Interviewer: What surface does this nanobody cover on its target, a DUF6894 family protein from Sphingomonas?

Designer: It covers a helix and the neighboring strands and loops, a largely nonpolar patch bordered by acidic residues. All structures and outcomes here come from a prediction model, so real binding may differ.

Interviewer: Here are the sequences, numbered sequentially rather than by an antibody scheme.

Target: MQRYFVNLTEHGLRITDDDGFLASGLEAARQMAVAGAREMMAADIVNGKLCLSTLIEILDENRIVLDRARFKDLIHVSGG

Starting nanobody: QVQLVESGGGLVQAGGSLRLSCAASGNISSNDKVGWYRQTPGSQRELVATIVGFRSSDAGNTNYVDSVKGRFTISGDNAKNTVYLQMSSLKPEDTAVYYCNLYRLEFAQRSIGNYWGQGTQVTVSS

A model of the two together, with the target as the first chain:
Amino acid sequence: MQRYFVNLTEHGLRITDDDGFLASGLEAARQMAVAGAREMMAADIVNGKLCLSTLIEILDENRIVLDRARFKDLIHVSGG
Amino acid sequence: QVQLVESGGGLVQAGGSLRLSCAASGNISSNDKVGWYRQTPGSQRELVATIVGFRSSDAGNTNYVDSVKGRFTISGDNAKNTVYLQMSSLKPEDTAVYYCNLYRLEFAQRSIGNYWGQGTQVTVSS
């Protein structure tokens, strides 16, 4: 188990993870981060909004970015 | 805000069993990471077991520290908003205060939640 942090940036506003969480590896941490991002998008859609440029980052215990993704890369948008 | 209340601790002889419960004040989401930690005086709080993604038809993803594998089982009951730690073959070194933790990405509220209970004492006599 290693410690990971998840940070989110929306329109330049940053939400930082001060405490982090323990996970078995980067893939487990990524699954948690992606699920959180998709839940945020779902809640925003209920309120008639969606920001596809929002950035989510996963950091290791030394605060080194291990992975990053834009919300647009976490969903499939069609019909547009 | 989520409140967590642990129960089920107590005094037990070595080789015995206990079941700890962690009741949450609201729904536990399938993306919540719920864990049991333990702490002895003078030491840092250490991880025991975690569970993510449990539902009525899904036992979820579990992880254990090596010292408890095969002896402890973490599980959840989504309908009761409760996570359990079944402890078997207890040893004196399992003596500690056991804490429940819930970690939640609350990005819909532009926040991150990290919630702890007050702890329950487990004492294993030789």

The starting design is our first parent, meaning the best so far. Trial 1 changes its Y to F at position 103 and F to W at position 107. What happens?

Designer: The pair is strongly disfavored by the calculation. In the parent's CDR3, Y103 hydrogen bonds to target D17, while F107 rests against target V6, L8, G36 and M40. The variant has no reliable pose. The missing hydroxyl or the larger ring could be responsible.

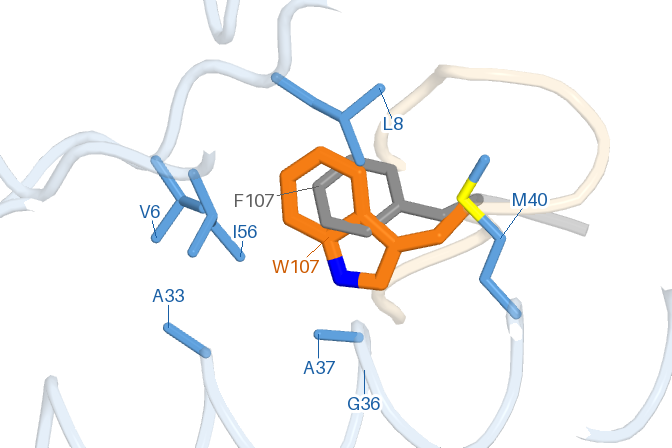
F to W at position 107 near target V6, L8 and M40, with the old side chain gray, the new orange and target residues blue. Throughout, dashed lines are the polar contacts of just the one model drawn; the discussion ignores those that don't recur across predictions.

Interviewer: Trial 2 makes V to P at position 52 and S to F at position 57.

Designer: This is predicted to bind better, and becomes the parent. Neither CDR2 position touches the target consistently before or after, so contacts don't explain the gain. A change in the loop's preferred shape is one possibility.

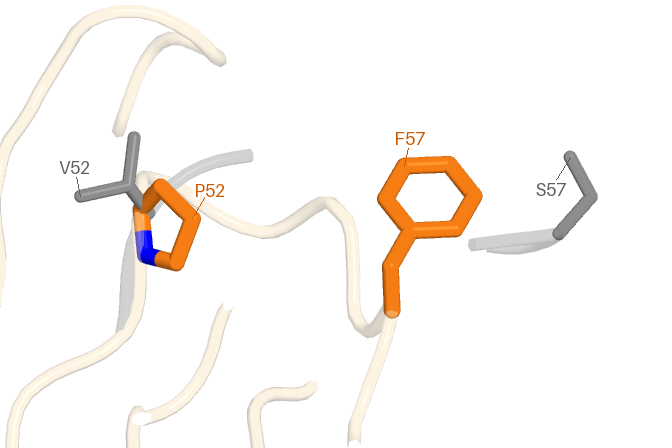
V to P at position 52 and S to F at position 57, with no target residue close enough to draw.

Interviewer: What about trial 3, A to Y at position 108 and I to K at position 112?

Designer: It ranks far worse. In CDR3, A108 only grazes target M40 and A43, and I112 lies against target I15 and D17. The model cannot place the variant with confidence. Tyrosine may crowd the helix, or lysine may replace isoleucine's nonpolar contact poorly.

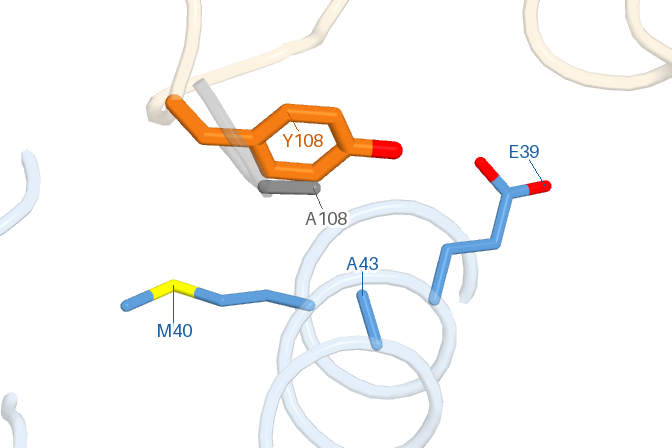
A to Y at position 108, beside target E39, M40 and A43.

Interviewer: Trial 4 pairs N to L at position 31 with A to P at position 108.

Designer: Together they are expected to hurt badly. CDR1's N31 sits against target A35 in the parent, and no dependable pose remains after the mutations. Leucine removes a polar group, while proline restricts the CDR3 backbone, and either might matter.

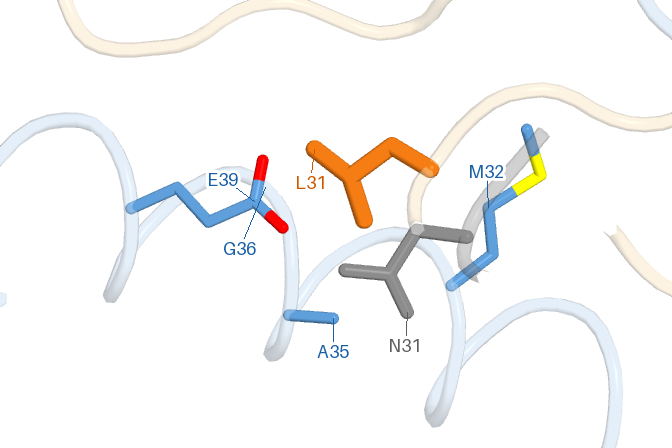
N to L at position 31, near target M32, A35 and E39.

Interviewer: And trial 5, R to G at position 110 with I to V at position 112?

Designer: That scores far below the parent. CDR3's R110 forms salt bridges with target E10 and D44 and leans on I15 and M40, though the like-charged target K49 is close. Glycine can supply none of those side-chain contacts, and valine shortens the reach at 112. Both may contribute to the uncertain docking.

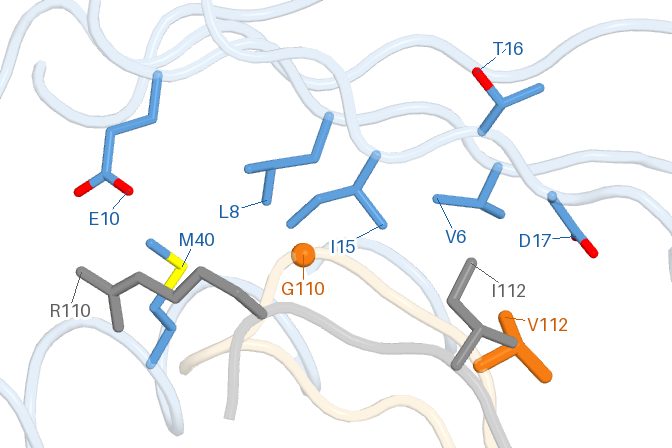
R to G at position 110 and I to V at position 112, near target E10, I15 and D17.

Interviewer: Trial 6 has L to I at position 105 and R to L at position 110.

Designer: Predicted binding is much worse, with no trustworthy pose. CDR3's L105 lies on the target helix at M32 and G36, where isoleucine's earlier branch may fit poorly. Leucine at 110 keeps nonpolar bulk but cannot pair with the target's acids.

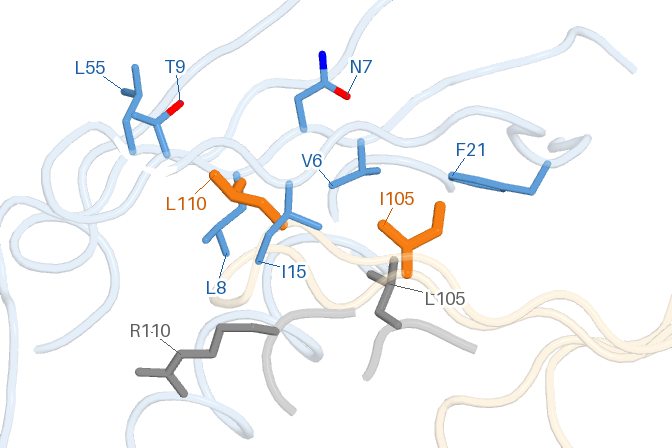
L to I at position 105 and R to L at position 110, with target V6, L8 and I15.

Interviewer: How does trial 7 fare, with F to Y at position 107?

Designer: It ranks far worse, and the model no longer settles on a pose. The mutation adds only a hydroxyl to the ring lying among target V6, L8, G36 and M40. I infer that this nonpolar site has little room for it or no good hydrogen-bond partner.

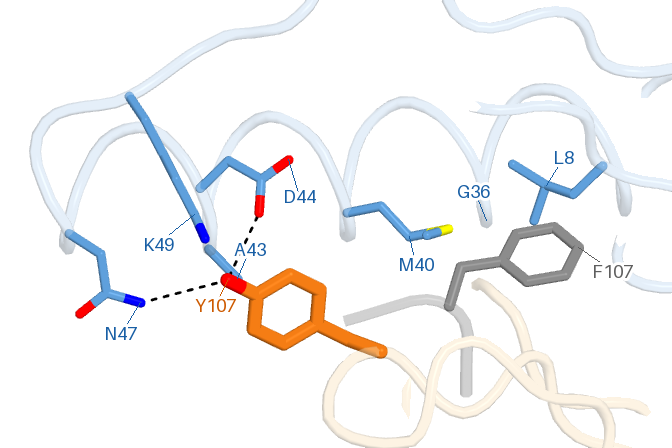
F to Y at position 107, with target L8, G36 and M40.

Interviewer: Trial 8 brings A to E at position 108 and R to N at position 110.

Designer: The calculation heavily disfavors it. The parent's R110 pairs with target E10 and D44, but the variant's placement is unclear. Removing a positive charge and adding a negative one plausibly suits this acidic edge poorly, though the two effects can't be separated.

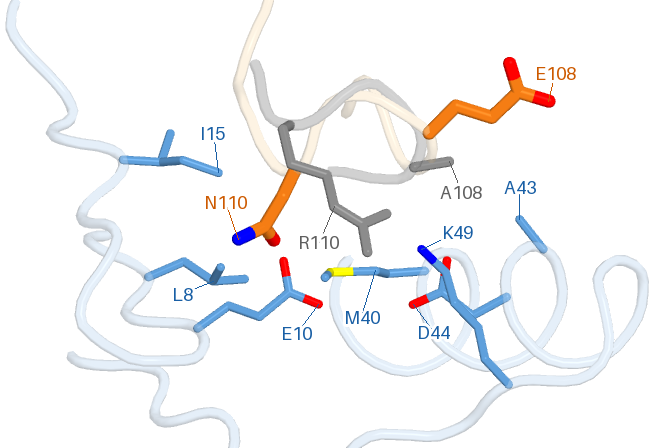
A to E at position 108 and R to N at position 110, near target E10, M40 and D44.

Interviewer: What of trial 9, K to R at position 33 and S to G at position 111?

Designer: It scores well below the parent. CDR1's K33 hydrogen bonds to the backbone of target L22 and contacts M32, while CDR3's S111 just brushes target I15. No convincing pose emerges. Arginine may be too bulky, or glycine may loosen CDR3.

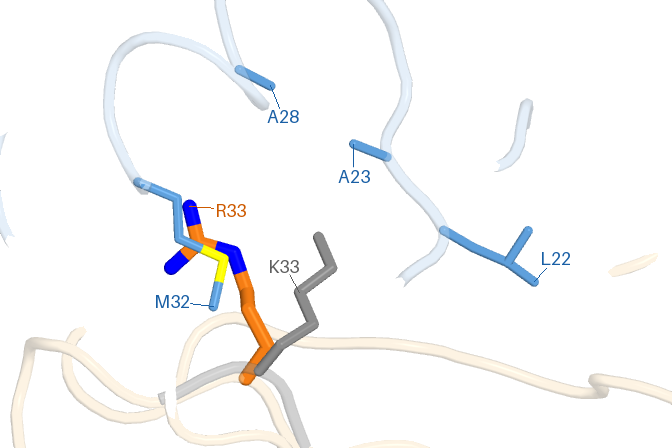
K to R at position 33, beside target L22, A23 and M32.

Interviewer: Trial 10 is K to S at position 33.

Designer: This one is predicted to bind far better and becomes the parent. The hydrogen bond to target L22 disappears, and S33 only skims target F21, L22 and M32. Meanwhile binder P52 gains contact with target M1, and binder F54 with target Q31. Removing a long, charged side chain may let CDR2 settle closer, which would also fit the arginine result.

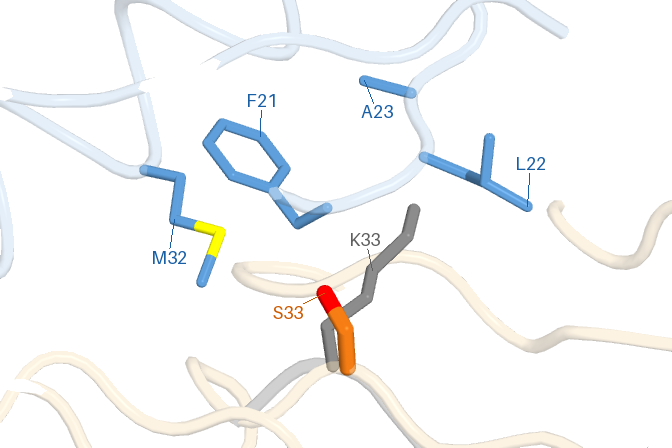
K to S at position 33, with target F21, L22 and M32.

Interviewer: Trial 11 combines Y to R at position 103 with S to I at position 111.

Designer: The combination is expected to hurt greatly, leaving the pose in doubt. Besides bonding to target D17, Y103 lays its ring against G20, F21 and M32. Arginine might pair with the aspartate yet fail to replace that ring, and the added bulk at 111 could also interfere.

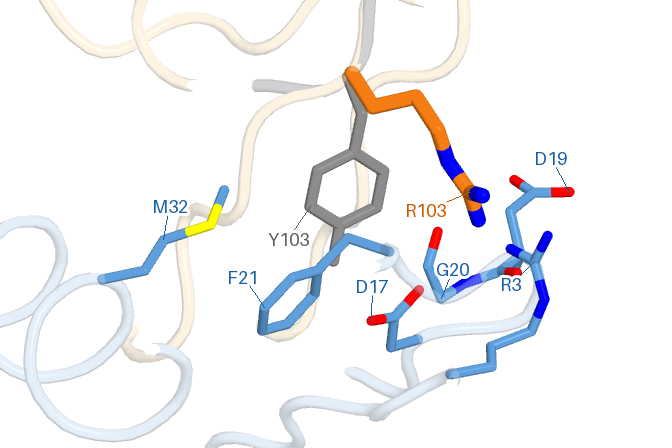
Y to R at position 103, near target D17, F21 and M32.

Interviewer: And trial 12, F to L at position 54 plus F to Y at position 107?

Designer: It ranks far worse, without a credible pose. In this parent, CDR2's F54 covers target A28, Q31 and M32, and F107 also reaches target I56. Tyrosine at 107 is strongly disfavored alone in trial 7, so this says little about leucine at 54.

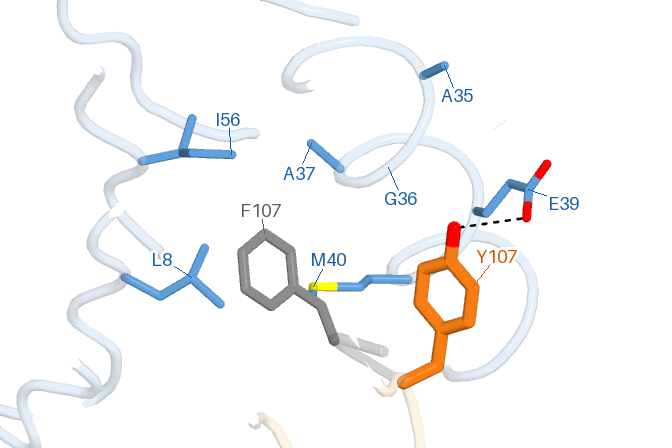
F to Y at position 107, among target L8, M40 and I56.

Interviewer: Trial 13 makes S to D at position 30 and F to Y at position 54.

Designer: The calculation favors the pair, so it becomes the parent. CDR1's position 30 goes from no consistent contact to lightly touching target M32 and A35. Y54 keeps target Q31 but gives up A28 and M32. Binder N31, S33 and L47 gain contacts with target A35, M32 and M1 respectively, while binder P52 loses M1. That suggests a small reseating, which can't be credited to either mutation alone.

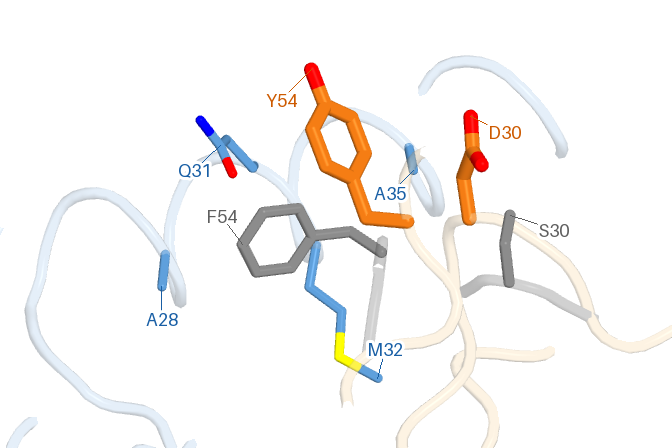
S to D at position 30 and F to Y at position 54, near target Q31, M32 and A35.

Interviewer: What happens in trial 14, with L to M at position 105 and A to I at position 108?

Designer: It scores far below the parent. M105 keeps target V6 and M32 and trades G36 for F21 and A33. I108 presses on target E39 and A43, which alanine only grazes, and binder N31 gains target G36. The contacts don't explain the drop, although the new side chains may strain the fit against the helix.

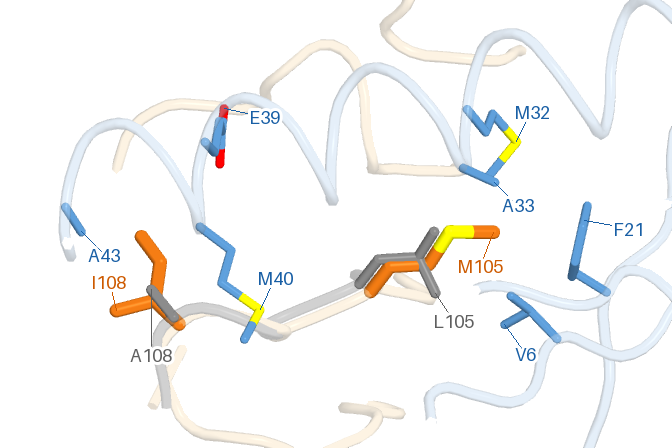
L to M at position 105 and A to I at position 108, with target F21, M32, E39 and A43.

Interviewer: Trial 15 is R to H at position 110.

Designer: It is predicted to bind worse. H110 hydrogen bonds to target E10 and still touches I15, but both salt bridges and the M40 contact are gone. Elsewhere, binder F107 gains target I15 and binder S33 loses target M32. Histidine is shorter and mostly neutral, so it probably cannot span the two acids.

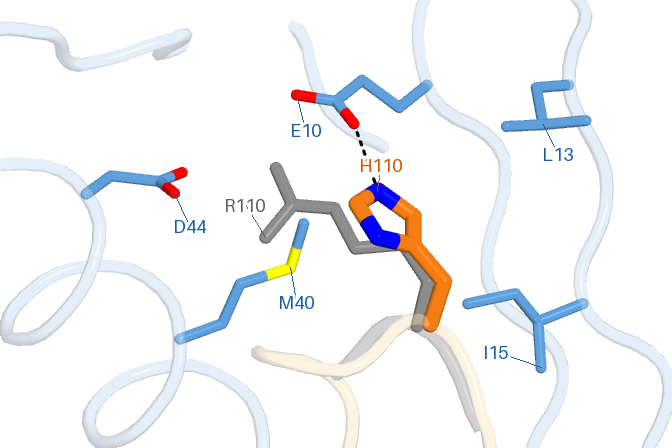
R to H at position 110, near target E10, I15 and D44.

Interviewer: Trial 16 joins Y to F at position 103 with R to G at position 110.

Designer: That ranks much worse, and its docking is unresolved. The mutations remove the groups that bond to target D17, E10 and D44. Losing polar anchors on both sides of the nonpolar patch is a likely cause, with each one's share unknown.

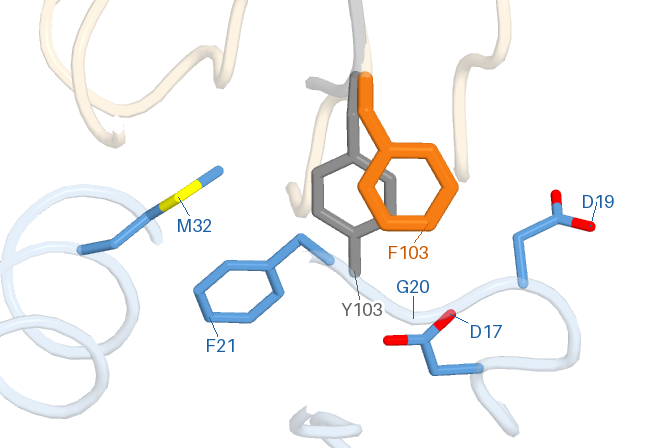
Y to F at position 103, beside target D17, G20 and F21.

Interviewer: How about trial 17, Y to S at position 103?

Designer: It is strongly disfavored by the calculation, which finds no reliable pose. Serine keeps a hydroxyl, but is probably too short to reach target D17 or cover F21 and M32. Tyrosine seems to suit this site by supplying both ring and hydroxyl.

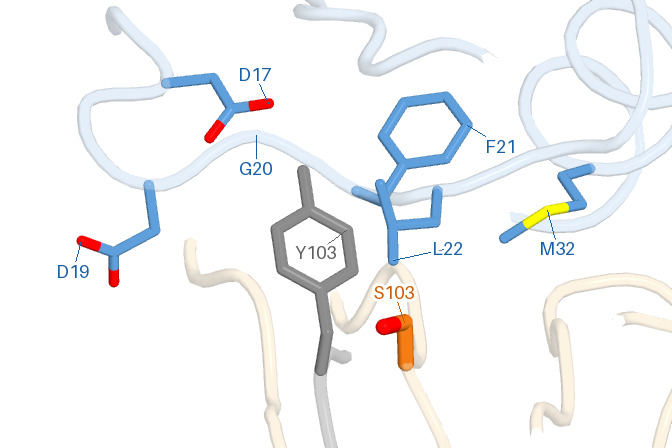
Y to S at position 103, with target D17, F21 and M32.

Interviewer: Trial 18 changes F to N at position 107.

Designer: This scores far below the parent, with no dependable placement. A small polar amide is presumably a poor substitute for the ring covering target V6, L8, M40 and I56.

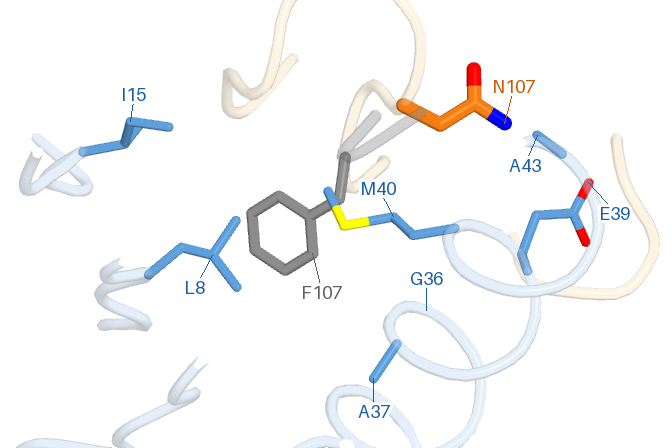
F to N at position 107, near target L8, G36 and M40.

Interviewer: Which design is best overall?

Designer: The one from trial 13, which ranks far better than the start and has a confidently predicted interface. It carries D30, S33, P52, Y54 and F57, with CDR3 unchanged.

Its sequence: QVQLVESGGGLVQAGGSLRLSCAASGNISDNDSVGWYRQTPGSQRELVATIPGYRSFDAGNTNYVDSVKGRFTISGDNAKNTVYLQMSSLKPEDTAVYYCNLYRLEFAQRSIGNYWGQGTQVTVSS

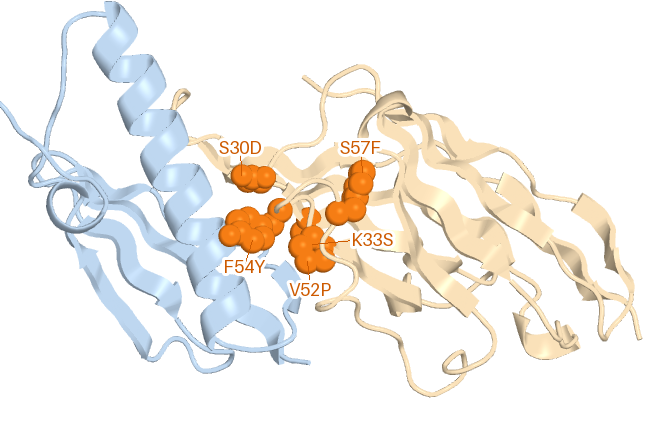
The final complex, with the target pale blue, the binder pale orange and side chains that differ from the start as orange spheres.

Interviewer: So what does this target want from a binder?

Designer: The predictions favor a CDR3 with a nonpolar center and polar anchors. Binder F107 and L105 cover the patch around target V6, L8, M32 and M40. Y103 supplies a ring for target F21 and a hydroxyl for D17, while R110 offers a long, positive side chain to target E10 and D44. Binder I112 and N114 add contacts with target D17 and D19, and framework L47, N61 and N63 meet the edge formed by target M1, L22 and S24.

Outside CDR3, the clearest predicted gain is a small serine at binder position 33. D30 with Y54, and P52 with F57, are favored only as pairs.

The predictions argue against polar groups at binder position 107, losing the tyrosine at 103 or the arginine at 110, and long, charged side chains at 33. Replacing A108 also looks risky, though every such trial includes a second mutation.